Nanobody design against Thermococcus TATA-box-binding protein

The surface that the nanobody covered on Thermococcus TATA-box-binding protein, a transcription factor that recognizes promoter DNA, consisted mostly of β-strands. Aliphatic and aromatic side chains lay among a few polar ones, with loops at the edges. All structures and effects described here were computed and assessed at the binding interface, not measured.

Target sequence: MLIAMEYKIVNIVVSGHLGSQINLEKLLELDNFSYDPEYYHGGYLRLSNGLSVTIYRTGKYIIPGVKRLEDIEPSFDEMIRYLSKLIDVSNAEKPKIRNLVISGKLEEKLSLEELAIKLPNVEYDPEQFPGLILKFNKSLTVLLFNSGRFVVVGAKSLEEAENAIKKLKKLLKS

Starting nanobody sequence: QVQLVETGGGLVQPGGSLRLSCTASGFAYTMFFATWYRQAPGKQRELVAVITSAIDEINYTDSVRGRFTISRDNTKNMVYLQMNSLKPEDTAVYYCNVNLLSSWGQGTQVTVSS

This is the structural model for those sequences.
């Protein structure tokens, strides 16, 4: 394609439900689980791949820090293997992507000051944050830096993140 | 809900050092943005340092560059600010933030006086 742009997946957050309420204190029998309600109302399960799953009494679980789409299901399967030793997880939902984050670099340097004047729905205050914040919708945001580096946050799929990059490039044309 | 707790402030002489810590309890996501701000009495909160790990960049406001160092530990949900060569102008309440959250902690007071 005429506009090739290098980017990488920085982070994927997935979540779902275990299907029932969870006694977090029972999960302390696992060596790789921690829970201190005076600190936080959720517990943390450490997986062998280095990820930590947050588990709530309601049965909600969150797996942040996933680096590749293909790691999602193995991480879920490992979580289920540990939990099934102690609780019923037969109704657990497969995880859904809640936030896919990519970063990349445009081919040219930018004037964020000029862009803040020209573009709708942007926030730029370098005394508060060095990047320009461009909100595409409720969940999809692009952060843009003077260097031409960018971050897309809040995508629910890789396709959505890639479409955000395309929209960004169109907005940057004079 | 994420709870931000800042610690490590105190009274120090000019030229001294302090290390601030920030715990982001209840934060279930990777910290790809970590910031320190400060607010002196009667002034607006101002940026001190940003680590944008999503693009491997660190930025400092000019007045602290070379003296302060921001860092983080994702495994402990911790953000740090090492402050060296402190000056009276650094006197303020210091606040952390992660991933541009709209909620704030109580901050930690740093007082630099001779």
């Amino acid at each position: 394609m005429l506009i090739a742009m290098e980017y990488k997946i920085v982070n994927i957050v997935v979540s779902g439900h275990l299907g029932s309420q969870i006694n977090l204190e029972k999960l302390l029998e696992l060596d790789n689980f921690s829970y201190d309600p005076e600190y936080y109302h959720g517990g943390y399960l450490r997986l062998s791949n280095g990820l930590s799953v947050t588990i709530y009494r309601t049965g909600k679980y969150i797996i942040p820090g996933v680096k590749r789409l293909e790691d999602i299901e193995p991480s879920f399967d490992e979580m289920i293997r540990y939990l099934s030793k102690l609780i019923d997880v037969s109704n657990a939902e497969k995880p859904k992507i809640r936030n896919l984050v990519i970063s990349g670099k445009l081919e040219e340097k930018l004037s964020l000051e000029e862009l803040a004047i020209k573009l709708p729905n942007v926030e730029y205050d370098p005394e508060q944050f060095p990047g320009l914040i461009l909100k595409f919708n409720k969940s999809l945001t692009v952060l843009l830096f003077n260097s031409g580096r960018f971050v897309v946050v809040g995508a629910k799929s890789l396709e959505e993140a890639e479409n955000a990059i395309k929209k960004l490039k169109k907005l940057l044309k004079s | 809900q994420v709870q931000l707790v800042e610690t490590g402030g105190g009274l120090v002489q000019p030229g001294g050092s302090l290390r601030l810590s920030c715990t982001a309890s209840g934060f279930a996501y990777t910290m790809f943005f970590a910031t320190w701000y400060r607010q002196a009495p009667g002034k607006q909160r101002e940026l001190v340092a940003v680590i944008t790990s999503a693009i491997d960049e660190i930025n400092y406001t000019d007045s602290v560059r070379g003296r302060f160092t921001i860092s983080r530990d994702n495994t402990k949900n911790m953000v740090y600010l090492q402050m060296n060569s402190l000056k009276p102008e650094d006197t303020a309440v210091y606040y952390c933030n992660v991933n541009l959250l709209s909620s704030w902690g109580q901050g930690t007071q740093v007082t630099v006086s001779s």

Residues are numbered sequentially along each chain, without an antibody numbering scheme. Substitutions always refer to the binder, and each round was built on and compared with the working design, the best one up to that point.

Round 1 combined T30D+F33N+L100D. In CDR1, T30 had hydrogen-bonded to target N11 and F33 had rested on target F129, L143 and V151, while L100 in CDR3 met target F129 and L143. The result was a large predicted loss, and the starting sequence remained the working design. The variant could not be placed reliably. Putting polar groups against a hydrophobic patch was a plausible cause, though the three effects could not be separated.

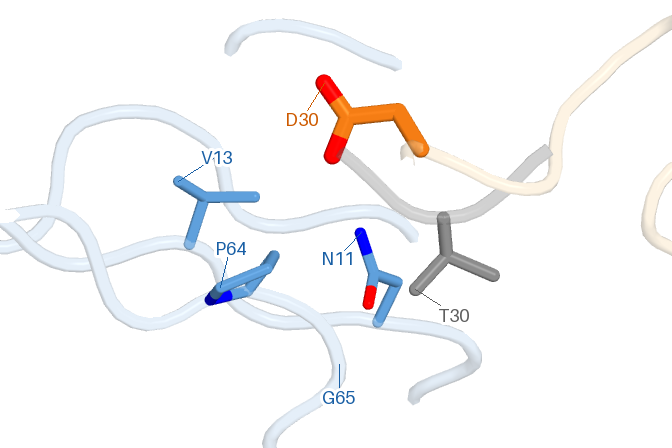
T30D overlaid on the earlier pose near target N11, V13, P64 and G65, with the old side chain gray, the new one orange and target residues blue. In every panel, a dashed line is a polar contact in that particular model; the description keeps to bonds found in a majority of the models.

Round 2 tested G26D+F32M+V50Y. The backbone of G26 had hydrogen-bonded to target Y40, F32 had lain against target V101 and V153, and V50 in CDR2 had touched target F129 and P130. This combination was expected to reduce affinity and was dropped. With no dependable model of the complex, contacts offered no explanation.

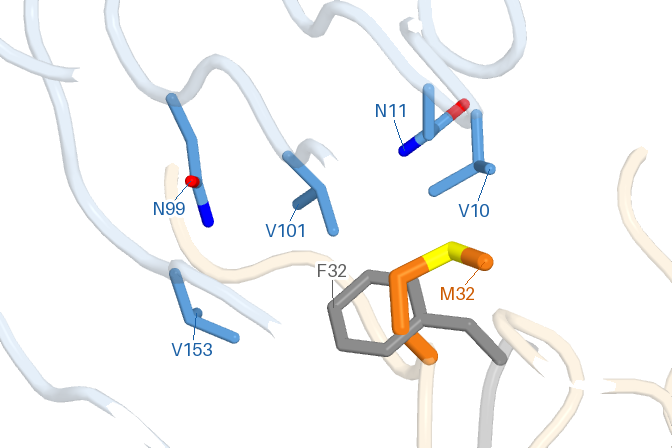
F32M with target V10, N11, V101 and V153.

In round 3, I55D+L100S altered CDR2 and CDR3. I55 had leaned on target F145 and R149, with a backbone hydrogen bond to the latter, and L100 had covered target F129 and L143. A large predicted loss ruled the pair out. The binding geometry was uncertain, but losing two hydrophobic contacts probably outweighed any attraction between aspartate and the target arginine.

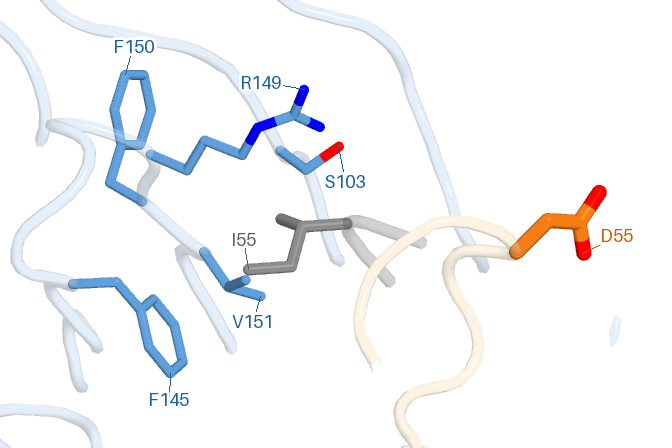
I55D overlaid on the earlier pose beside target F145, R149 and V151.

Round 4 introduced A34V+T52I. A34 in CDR1 had no consistent target contact, and T52 in CDR2 only grazed target F145. The pair gave a predicted gain and became the working design. I52 now sat against target F145, while V34 still made no lasting contact. Exchanging a hydroxyl for more hydrocarbon likely suited the aromatic ring, although an indirect contribution from V34 remained possible.

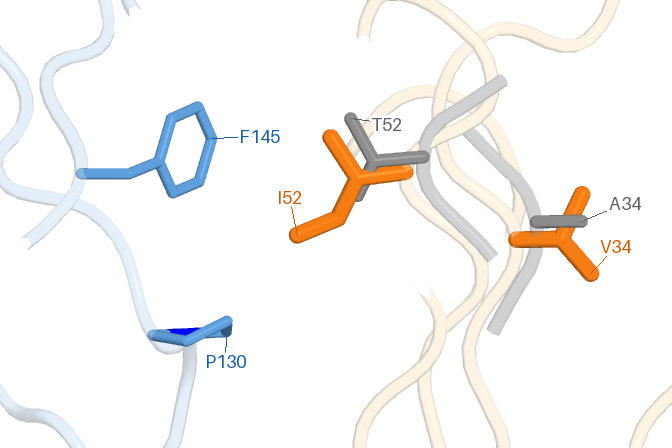
T52I and A34V with target P130 and F145.

G26R+Y29P+I55L followed in round 5. G26 had skimmed target Y40, Y29 in CDR1 had rested on target V13, and I55 on target F145 and R149. Predicted affinity hardly moved, so the working design stood. R26 brushed target Y40 and H41, and P29 lost the contact tyrosine had made. L55 kept both partners, adding target V151 and a backbone hydrogen bond to target R149. Small gains and losses may have cancelled.

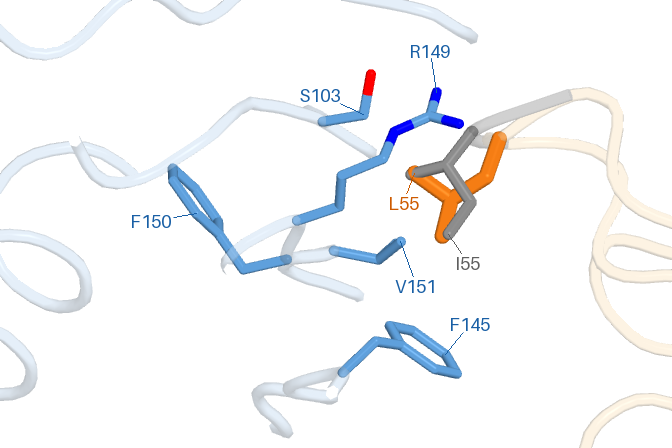
I55L among target F145, R149 and V151.

Round 6 paired A28D+L100N. A28 in CDR1 had lightly touched target Y56, I62 and P64, and L100 had met target F129. The variant was expected to reduce affinity sharply and was discarded. No trustworthy arrangement emerged. Every polar replacement of L100 had come with a large predicted loss, suggesting a need for hydrophobicity there, but each had been accompanied by other substitutions.

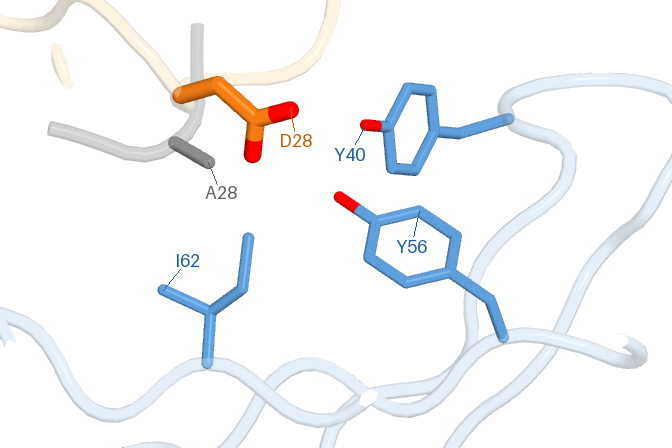
A28D overlaid on the earlier pose near target Y40, Y56 and I62.

Round 7 reversed a CDR2 charge with E57R, where the glutamate had hydrogen-bonded to target S147. Affinity was predicted to stay about level, and E57 was retained. Arginine made only glancing contact with target P130, F145 and N146. The lost hydrogen bond apparently contributed little, as is common for polar contacts that compete with water.

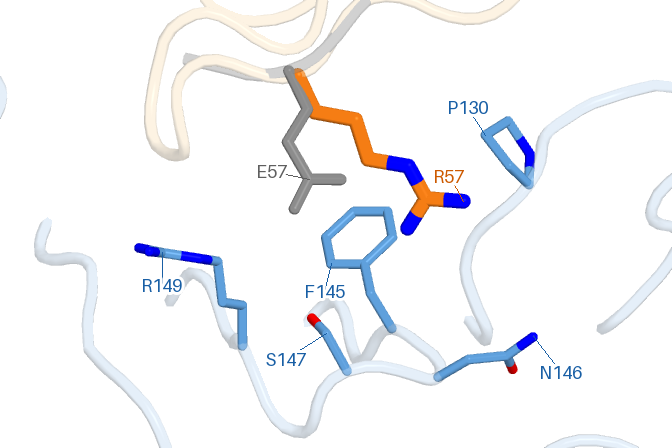
E57R near target P130, F145, N146 and S147.

Round 8 made the single substitution I55Q, at the residue lying on target F145 and R149. It produced a predicted loss and was not kept. Q55 held on to target R149 but left target F145. Elsewhere, binder Y29 lost target V13, and binder A54 lost target V151 and its backbone hydrogen bond to target S103. New contacts from binder F33 to target V151 and from binder L100 to target L143 evidently did not compensate. An amide seemed a poorer partner for the phenyl ring than isoleucine or leucine.

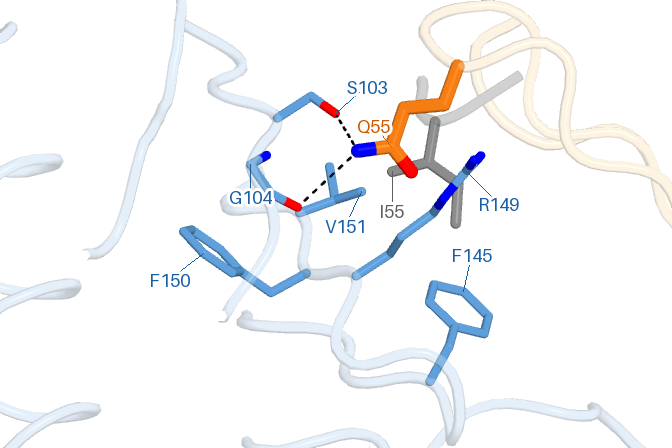
I55Q with target S103, F145, R149 and V151.

In round 9, A28Y enlarged the alanine that had just reached target Y56, I62 and P64. There was no appreciable predicted change, and the working design stayed. Y28 did settle against target Y56 and I62, so the site had room for a ring, but the added contact brought no evident benefit.

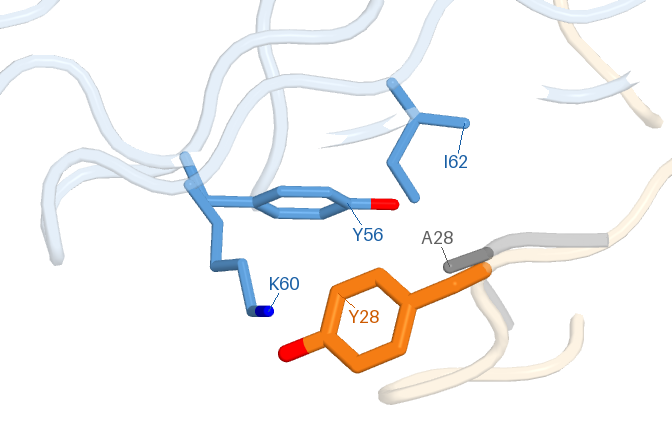
A28Y beside target Y56, K60 and I62, with the old binder overlaid on the new pose.

Round 10 tried F32L, whose phenylalanine had contacted target N11 and V101 in the working design. This substitution was expected to enhance affinity and was carried forward. L32 kept only target N11 in that model, so the contacts did not account for the result. The smaller hydrophobic side chain may simply have fitted the strands more easily.

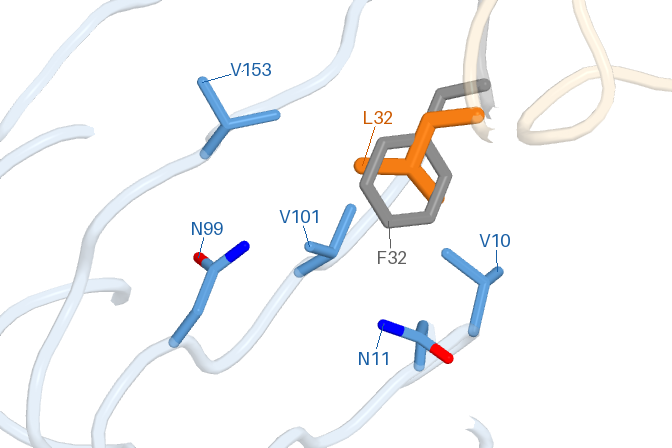
F32L with target V10, N11, V101 and V153.

Round 11 brought A28V+A54P+N59D. A28 had by then touched target T54. In CDR2, A54 had rested on target V151 with a backbone hydrogen bond to target S103, and N59 had grazed target P130. A predicted gain made this the working design. V28 added target I62, P54 preserved both interactions of alanine, and D59 had no persistent contact. Proline may have stiffened the loop in a useful shape. Valine may have helped too, although tyrosine had also reached target I62 without benefit, and no substitution could be credited alone.

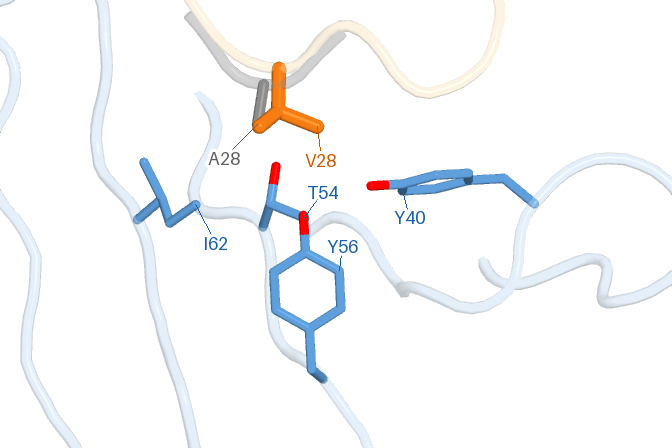
A28V among target Y40, T54, Y56 and I62.

Y29W, in round 12, replaced the tyrosine resting on target V13. Predicted affinity was essentially unchanged, and tyrosine stayed. W29 kept that contact and extended to target R98, suggesting that either ring covered the valine adequately.

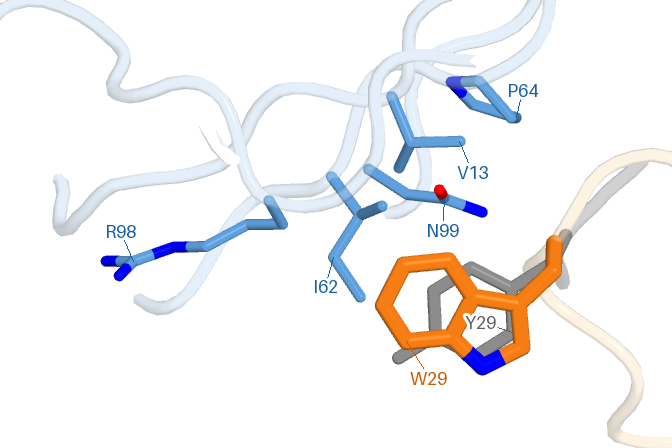
Y29W near target V13, P64 and R98.

Round 13 examined P54Y. The proline had sat on target V151, its backbone hydrogen-bonded to target S103. The substitution was rejected after a large predicted loss. Y54 gave up both interactions and lay against target V10 and N11 instead. Binder T30 also lost a hydrogen bond to the backbone of target G65, while binder L32 gained target V153. The ring was probably too large for the space that held alanine or proline.

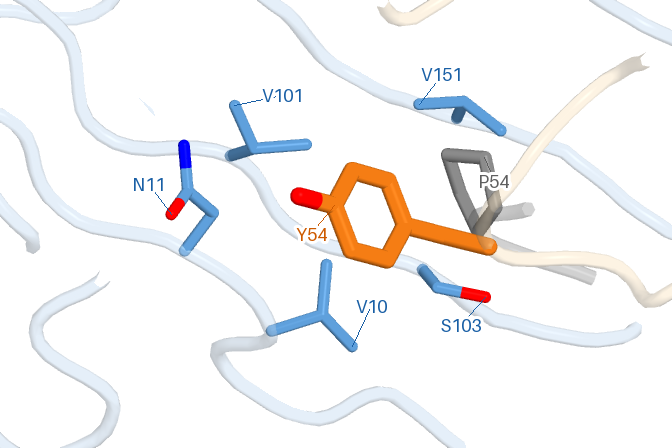
P54Y with target V10, N11, S103 and V151.

Round 14 combined Y29S+P54F, changing the residue on target V13 and the one that engaged target S103 and V151. These were expected to reduce affinity greatly, leaving the working design in place. S29 only skimmed target N11, V13, P64 and N99, and F54 shifted to target V10 and N11 as tyrosine had. That pointed to ring bulk rather than the hydroxyl, though serine may have added to the loss.

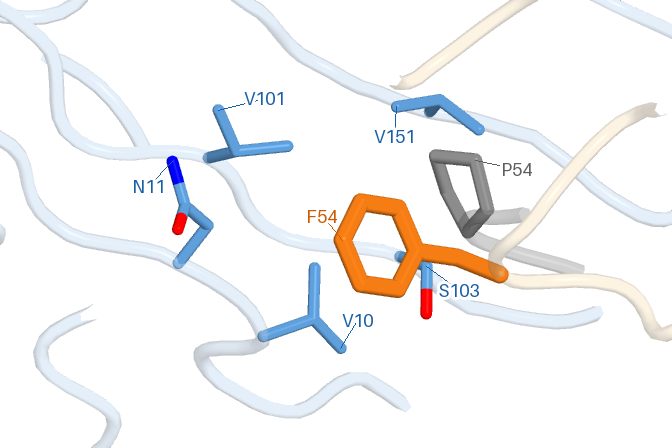
P54F with target V10, N11, S103 and V151.

In round 15, F33T shortened a side chain that spanned target F129, L143 and V153. A large predicted loss followed, and F33 was retained. T33 reached only target F129, and binder T30 lost its hydrogen bond to the backbone of target G65. Threonine was probably too small and polar to cover this patch.

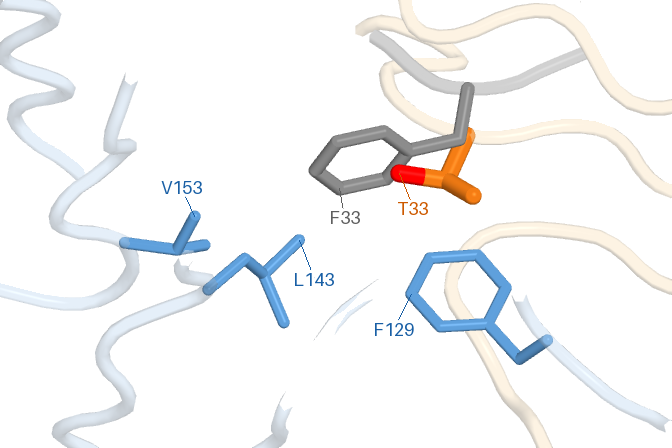
F33T with target F129, L143 and V153.

The best design overall came from round 11 and carried A28V+F32L+A34V+T52I+A54P+N59D. It showed a large predicted gain over the start, with a confidently modelled interface.

Final nanobody sequence: QVQLVETGGGLVQPGGSLRLSCTASGFVYTMLFVTWYRQAPGKQRELVAVIISPIDEIDYTDSVRGRFTISRDNTKNMVYLQMNSLKPEDTAVYYCNVNLLSSWGQGTQVTVSS

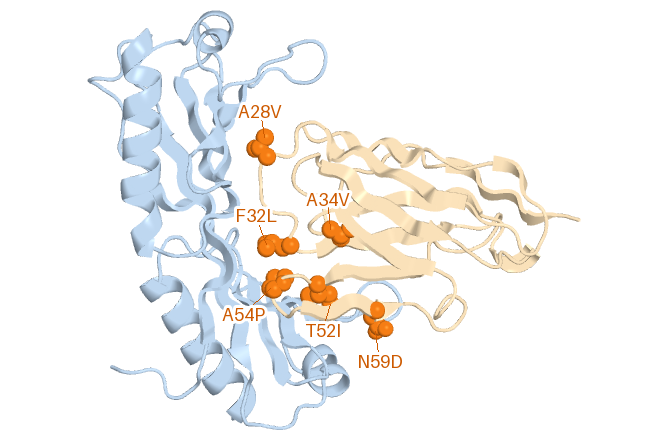
The final complex, with the target pale blue, the binder pale orange and side chains that differ from the start as orange spheres.

The predictions favored a binder that covered this target's hydrophobic patches with side chains of matching size. The clearest preferences were a large hydrophobic residue at binder 33 over target F129, L143 and V153, a compact one at binder 54 beside target S103 and V151, and an aliphatic one at binder 55 against target F145 and R149. Leucine was preferred to phenylalanine at binder 32. Binder I52 on target F145, V28 on target T54 and I62, and L100 on target F129 were supported only by combined substitutions. Binder T30 supplied hydrogen bonds to target N11 and G65, while framework Y37, R45 and L47 held target Q128, though the framework contacts were never varied.

The models argued against aromatic rings at binder 54 and polar replacements at 33, 55 and probably 100. Larger rings at binder 28 or 29 and a charge reversal at 57 offered no predicted advantage.